Nanobody substitutions against a Nonomuraea VapC family toxin

The starting design is a 119-residue nanobody that sits against a mostly helical surface of its target, a VapC family toxin from a type II toxin-antitoxin system of Nonomuraea. All structures and binding effects here come from computer modelling of the interface, not from measurement.

Target sequence: MIGGRIFDTSAILDFSRGRGGTQYTQAVVWHSLEDGLVIVTPAPAVAAAIAQLPDHRHDVVDVLLGLPITVVTETTRGSIPALAQVLRPANAQAAYAGTAGAVALAAQQRGWPVLTRDPKPLSDLWPDLRLEVIPA

Starting design: QVQLQESGGGLVQSGGSLRLSCAASRNIADFLRMGWYRQAPGNQRELVASIFSNGRINYVDSVKGRFTISRDIAENTVYLQMNSLNPEDTAVYYCKGILFEEPPLVIYWGKGTQVTVSS

Here is the predicted structure of the unmutated complex.
């Protein structure tokens, strides 16, 4: 059985900034490489992370995206109905809908937890999501 | 501590070619990503070309078709073949390597080599 995690914007940032004494998300990626676990990075979450990073850190994101265990999921015309269904139960907070929706959809489709530093927007969108919270 | 050493820079006329080399003090197969960056005076360092451990290659649009990144694992060296050079390619060129054998991820830079393209 192949397992994995969904990374939201905050997980991608945690990997790419290298901040904190624990470097939790880098350790998660390291163990995933060792165990053959998959990492899903929805394209809107990646874009949001790159937008918040200084240019010299963009290649660190490229490292994450280029790992053999990493899957980048696209938001396409074909994914619109499923994405709309994920967004339907939530309150209409459009600012969160695109990225959080893509993350929640990926988690729903695979049955995997979302790695996040900021669980509330995701839990508001879909209360049944399994969340792995990045410690402070 | 890993060292990256660039060579092959110099002065060349527009339309000419240069080949940059980046010698590494450890097996280049261990890097998840290696690449070439350049910095012209007054500008930020920018990506030119990169190569991943699995052989995947990326180029910035302005060099596609003119530059070729390659590596020789036996020589522990990454190359940048630069053809059809123009004055806008004038910059200090840096080799970069990203190592992720254990946390934390470690970034190594070379000291740079000057490329000057005269008109």
């Amino acid at each position: 059985m192949i397992g994995g995690r969904i990374f939201d914007t905050s997980a991608i940032l945690d990997f790419s900034r290298g901040r904190g004494g624990t470097q939790y998300t880098q350790a998660v990626v390291w163990h995933s490489l060792e165990d053959g676990l998959v990492i899903v990075t929805p394209a809107p979450a990646v874009a949001a992370a790159i937008a918040q990073l200084p240019d010299h850190r963009h290649d660190v994101v490229d490292v994450l995206l280029g790992l053999p265990i990493t899957v980048v999921t696209e938001t396409t015309r074909g994914s619109i109905p499923a994405l709309a269904q994920v967004l339907r139960p939530a309150n209409a907070q459009a600012a969160y809908a695109g990225t959080a929706g893509a993350v929640a959809l990926a988690a729903q489709q695979r049955g995997w937890p979302v790695l996040t530093r900021d669980p509330k927007p995701l839990s508001d969108l879909w209360p049944d999501l399994r969340l792995e919270v990045i410690p402070a | 501590q890993v060292q990256l050493q660039e060579s092959g820079g110099g002065l060349v006329q527009s339309g000419g070619s240069l080949r940059l080399s980046c010698a590494a003090s450890r097996n280049i197969a261990d890097f998840l990503r290696m690449g070439w960056y350049r910095q012209a005076p007054g500008n930020q360092r920018e990506l030119v070309a990169s190569i991943f451990s699995n052989g995947r290659i990326n180029y910035v649009d302005s060099v596609k078709g003119r530059f070729t990144i390659s590596r020789d694992i036996a020589e522990n060296t990454v190359y940048l073949q630069m053809n059809s050079l123009n004055p806008e390619d004038t910059a200090v060129y840096y080799c970069k390597g990203i190592l992720f054998e254990e946390p934390p991820l470690v970034i190594y830079w070379g000291k740079g080599t000057q490329v000057t393209v005269s008109s």

Numbering is sequential along each chain and follows no antibody scheme. The binder's CDR3 loop lays Phe100 and the stretch from Glu102 to Leu105 across target Phe15, Gln23, Gln26, Ala27, Val29 and Trp30. Binder Leu32, Phe52 and Ile98 meet a second patch, running from target Asp59 to Leu67, where binder Arg33, Tyr37 and Lys96 make polar contacts with that aspartate. Each candidate is made from the running best, initially this design, and compared with it.

Candidate 1. Binder Phe100 rests against target Phe15, Gln26, Val29 and Trp30. What is the consequence of F100S for target engagement? Prediction: Probably far weaker engagement. No reliable bound arrangement emerges. Small, polar serine presumably leaves bare the largely hydrophobic surface that the ring covers.

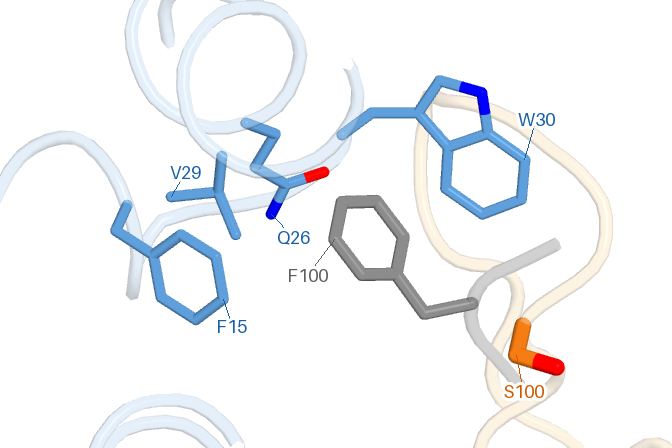
F100S with target Phe15, Gln26, Val29 and Trp30, showing the old side chain in gray, the new one in orange and target residues in blue. Dashes in these pictures mark polar contacts in a single prediction; a bond that most other predictions lack is treated as absent in the text.

Candidate 2. Binder Lys96 lies against target Asp59 and forms a salt bridge with it. How is binding affected by K96R? Prediction: Negatively. The binder's placement becomes uncertain. Arginine keeps the positive charge, so its broader, flatter end may be what fits poorly.

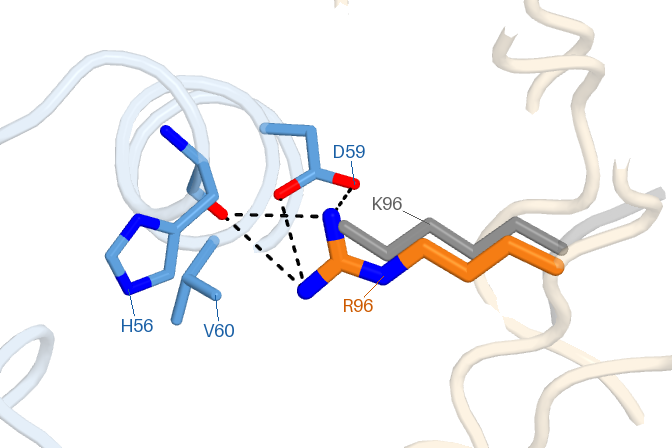
K96R beside target His56, Asp59 and Val60.

Candidate 3. F100P replaces the binder ring that touches target Phe15, Gln26, Val29 and Trp30. Keep or toss, binding-wise? Prediction: Toss; modelled binding worsens greatly. The complex has no dependable geometry. Proline, like serine, lacks a broad aromatic face, and it may also strain the loop's backbone.

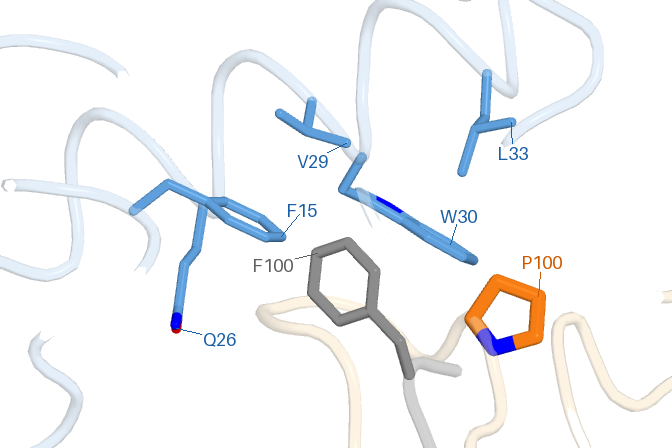
F100P among target Phe15, Gln26, Val29, Trp30 and Leu33.

Candidate 4. Binder Ile107, in CDR3, only grazes target Arg57 and Val60. Does binding get worse or better with I107L? Prediction: Most likely neither, so the running best stays. Leu107 makes no consistent target contact, and exchanging similar side chains at the fringe probably matters little.

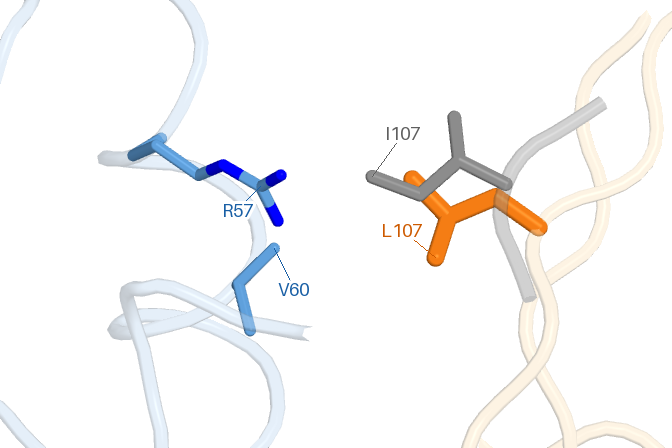
I107L near target Arg57 and Val60.

Candidate 5. Binder Leu32, in CDR1, contacts target Val63 and Leu67, while binder Arg56, in CDR2, brushes target Asp62 and Gly66. Is binding up, down or flat after L32P with R56W? Prediction: Down. New contacts cannot be assigned with confidence. Proline may distort CDR1, or tryptophan may suit the nearby acid less well than arginine; the effects cannot be separated.

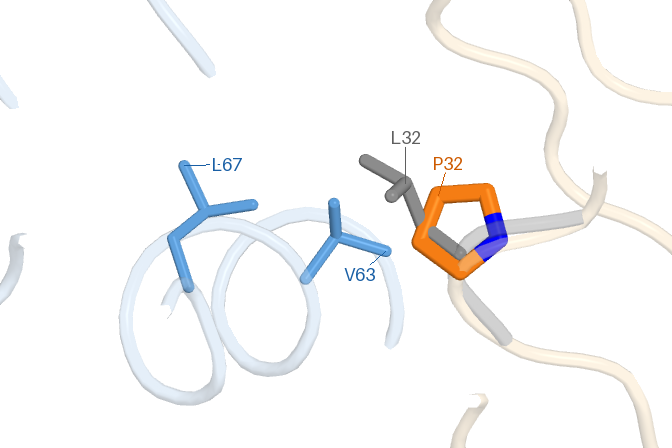
L32P with target Val63 and Leu67.

Candidate 6. Binder Pro104, in CDR3, sits on target Gln23. What does P104L mean for target engagement? Prediction: Probably stronger engagement, and this becomes the running best. Leu104 still meets Gln23. Target Gln26 now packs against binder Leu105 instead of binder Phe100 and Pro103, suggesting that removing proline's constraint lets the loop settle differently.

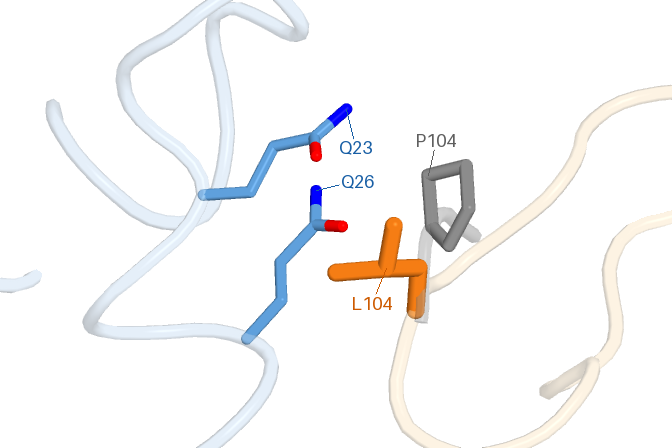
P104L beside target Gln23 and Gln26.

Candidate 7. Binder Arg33, in CDR1, touches target Asp59 and Val63 and pairs with the aspartate's charge. Binder Leu105 lies on target Phe15 and Gln26, with a backbone hydrogen bond to the latter. How is binding affected by R33Y with L105A? Prediction: Very negatively. The binder finds no convincing position. Alanine may be too short to cover Phe15, but either substitution could be responsible.

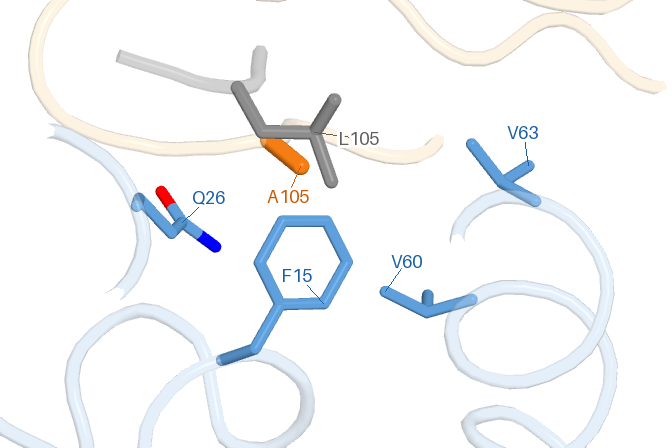
L105A with target Phe15, Gln26, Val60 and Val63.

Candidate 8. K96F replaces the binder lysine paired with target Asp59, and L105P replaces the leucine on target Phe15 and Gln26. Keep or toss? Prediction: Toss; binding is expected to be much worse. No trustworthy complex results. Phenylalanine cannot form a salt bridge, and proline could disturb the backbone hydrogen bond to Gln26, so both may contribute.

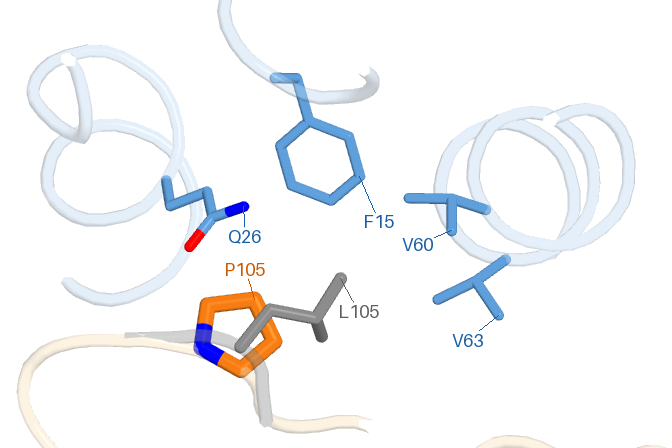
L105P laid onto the earlier design's pose, with target Phe15, Gln26, Val60 and Val63.

Candidate 9. Binder Phe100 now contacts target Val29, Trp30 and Leu33, while Val106, also in CDR3, has no regular target partner. Does binding get worse or better with F100W and V106G? Prediction: Better, most likely, and both carry forward. Trp100 meets the same residues, and Gly106 likewise lacks a partner. Binder Lys96 gains a hydrogen bond to the backbone of target His56, while binder Leu32 loses target Leu67. The larger ring may cover its hydrophobic patch more fully, though this candidate alone cannot apportion credit.

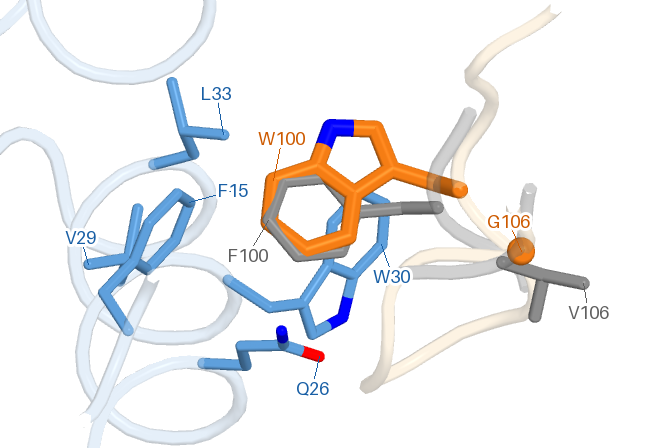
F100W and V106G with target Phe15, Gln26, Val29, Trp30 and Leu33.

Candidate 10. Binder Glu102, in CDR3, leans on target Trp30. Up, down or flat: where does binding go after E102R? Prediction: Flat, and the running best keeps glutamate. Arg102 also leans on Trp30, so the contact probably depends on the side chain's carbon stem more than its charge.

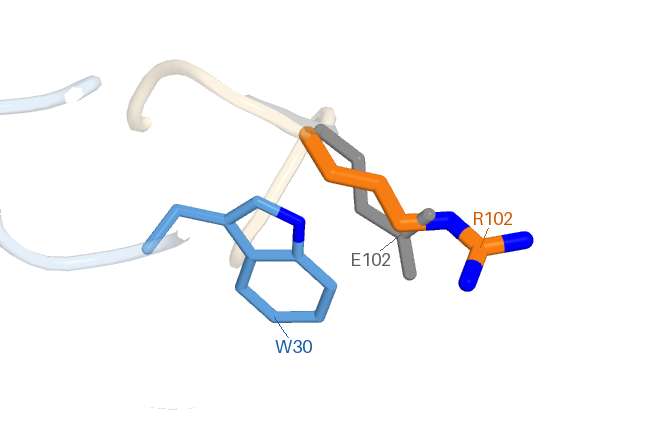
E102R next to target Trp30.

Candidate 11. Binder Trp100 covers target Val29, Trp30 and Leu33. What is the consequence of W100Y for target engagement? Prediction: Probably much weaker engagement. Of those partners, Tyr100 keeps only Trp30. Binder Leu104 picks up target Thr22, but binder Glu102 and Pro103 lose target Trp30 and Ala27 respectively, and binder Lys96 loses its bond to target His56. Tyrosine's hydroxyl may be unwelcome on this nonpolar patch, unsettling the loop.

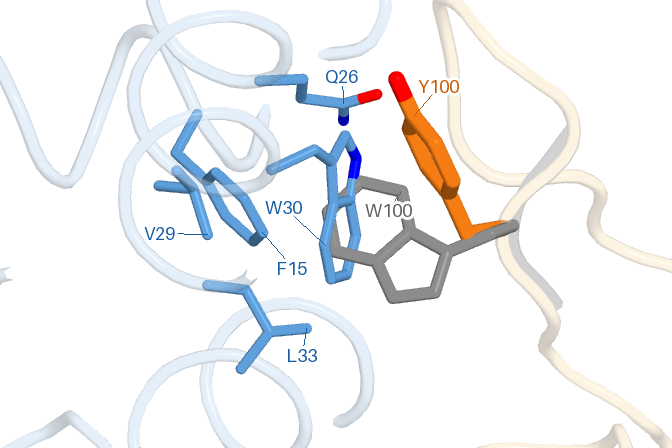
W100Y among target Phe15, Gln26, Val29, Trp30 and Leu33.

Candidate 12. Binder Arg33 still bridges to target Asp59 and touches target Val63, and binder Leu105 still meets target Phe15 and Gln26. How is binding affected by R33T with L105F? Prediction: Negatively, by a wide margin. The bound arrangement is unresolved. Phenylalanine is hydrophobic but may have an unsuitable shape for leucine's place; threonine's share is unknown.

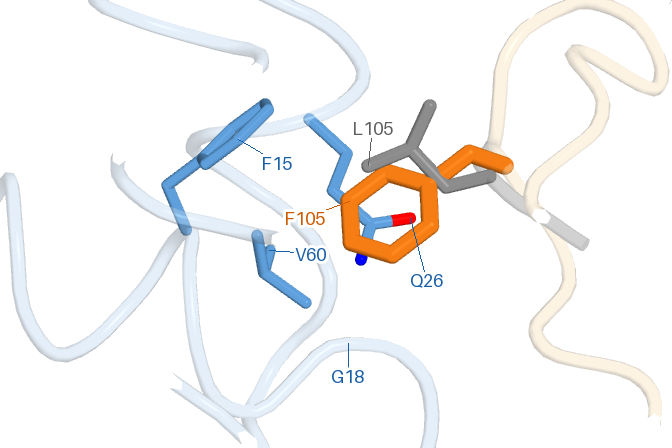
L105F beside target Phe15, Gly18, Gln26 and Val60.

Candidate 13. R33A shortens the binder arginine that rests on target Asp59 and Val63 and forms a salt bridge with the former. Keep or toss? Prediction: Keep; computed binding improves, giving a new running best. Ala33 only skims Val63, but binder Tyr37 now packs against target His56, and binder Phe52 against target Asp59. Removing bulk plausibly lets these rings settle closer, while binder Lys96 still balances the aspartate's charge.

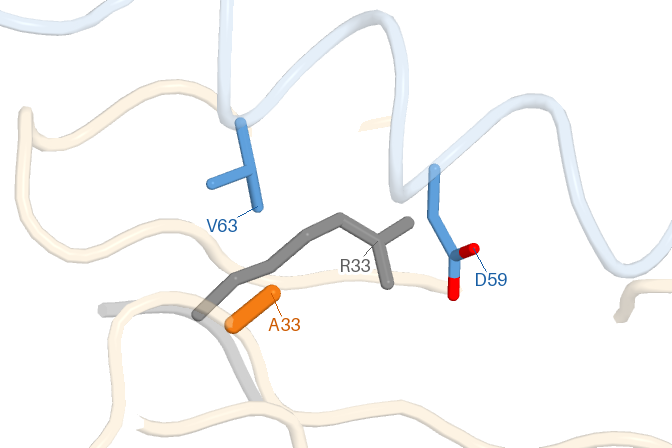
R33A with target Asp59 and Val63.

Candidate 14. Binder Leu32 touches target Val63, and binder Leu105 holds target Phe15 and Gln26. Does binding get worse or better with L32Y and L105Y? Prediction: Far worse, most likely. The binder shifts: its Tyr32 grazes target Trp30 and Leu33, its Tyr105 moves onto target Val60, and its Trp100 loses Leu33. One or both tyrosines may be too bulky for the previous fit.

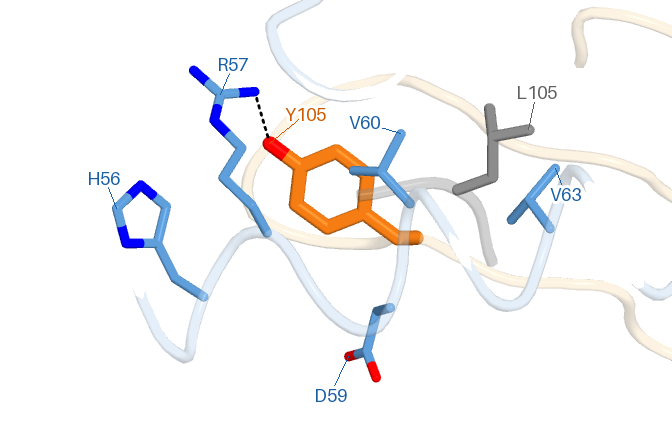
L105Y with the old binder laid onto the new pose, near target His56, Arg57, Asp59, Val60 and Val63.

Candidate 15. Binder Arg56 now forms a salt bridge with target Asp62, and binder Ile98, in CDR3, nestles against target Asp59, Val60 and Val63. Is binding up, down or flat after R56Q with I98R? Prediction: Sharply down. No credible placement emerges. Glutamine gives up a charge pair and arginine brings a long, charged chain to the valines; either could account for the loss.

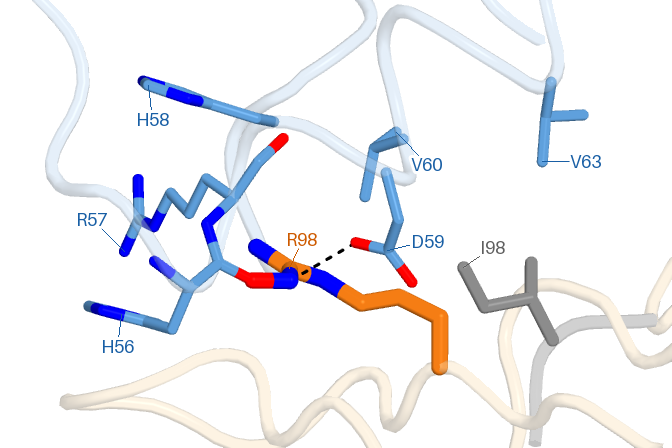
I98R with target residues including Asp59, Val60 and Val63.

Candidate 16. W100F restores the binder's original ring where Trp100 meets target Val29, Trp30 and Leu33. What follows for target engagement? Prediction: Probably weaker engagement. Phe100 touches the same residues, so the partners alone do not explain the difference. Because binder Gly106 stays, this comparison isolates a benefit of tryptophan, perhaps its broader surface.

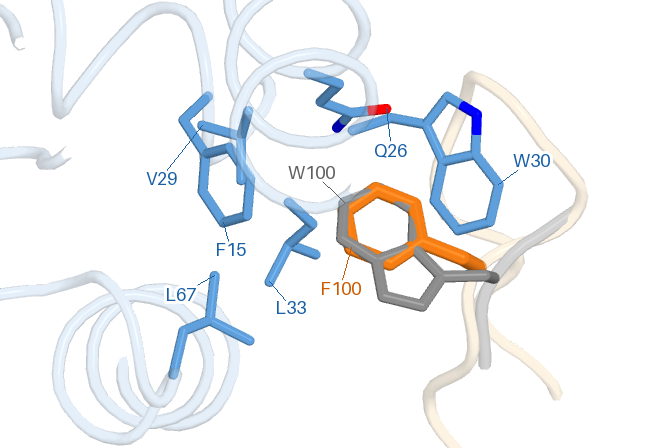
W100F with target residues including Val29, Trp30 and Leu33.

Candidate 17. Binder Leu105 presses on target Phe15 and Gln26, with a backbone hydrogen bond to Gln26. How is binding affected by L105D alone? Prediction: Very negatively. The binder cannot be placed reliably. Burying a short, charged side chain against Phe15 probably costs both hydrophobic contact and favorable interactions with water.

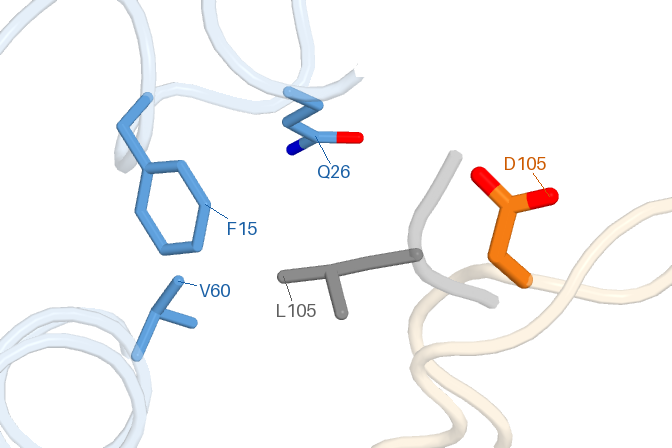
L105D laid onto the earlier design's pose, with target Phe15, Gln26 and Val60.

Candidate 18. L32R changes the binder leucine on target Val63, and L105E changes the one on target Phe15 and Gln26. Keep or toss? Prediction: Toss; expected binding falls steeply. The modelled complex is too uncertain to show new contacts. Both substitutions put charge on nonpolar surface, a likely cause, although neither is isolated.

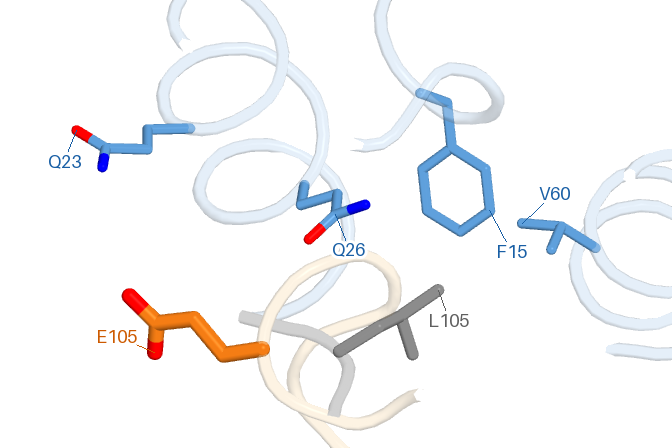
L105E laid onto the earlier design's pose, with target Phe15, Gln23, Gln26 and Val60.

The overall best is candidate 13, carrying R33A, F100W, P104L and V106G. It is predicted to bind far better than the starting design, and its interface is modelled with confidence.

Final design: QVQLQESGGGLVQSGGSLRLSCAASRNIADFLAMGWYRQAPGNQRELVASIFSNGRINYVDSVKGRFTISRDIAENTVYLQMNSLNPEDTAVYYCKGILWEEPLLGIYWGKGTQVTVSS

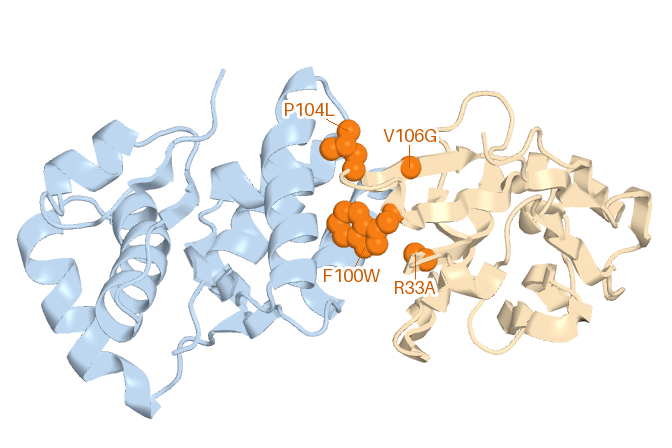
The whole final complex, with the target pale blue, the binder pale orange and side chains that differ from the start as orange spheres.

Against this target, the predictions favor a hydrophobic CDR3 face. Binder position 100 needs a broad ring over target Val29, Trp30 and Leu33: tryptophan leads phenylalanine, while tyrosine, serine and proline fare badly. Leucine is preferred to proline at binder 104, beside target Gln23. Leucine also suits binder 105, on target Phe15 and Gln26. Every candidate replacing it does far worse, although only aspartate is tested alone.

On the second patch, the predictions favor binder Lys96 and framework Tyr37 as polar partners for target Asp59, with small alanine in place of arginine at binder 33. Around them, the best design keeps binder Leu32, Phe52 and Ile98 on target Val63, binder Arg56 paired with target Asp62, and binder Tyr37 and Trp109 on target His56. E102R and I107L make little difference, and the separate effect of V106G is unknown. The predictions argue against arginine at binder 96 and negative charge at 105. Less certainly, because the evidence comes from paired substitutions, they also discourage proline, aromatic bulk or charge at binder 32, charge at 98, and alanine, proline or aromatic rings at 105.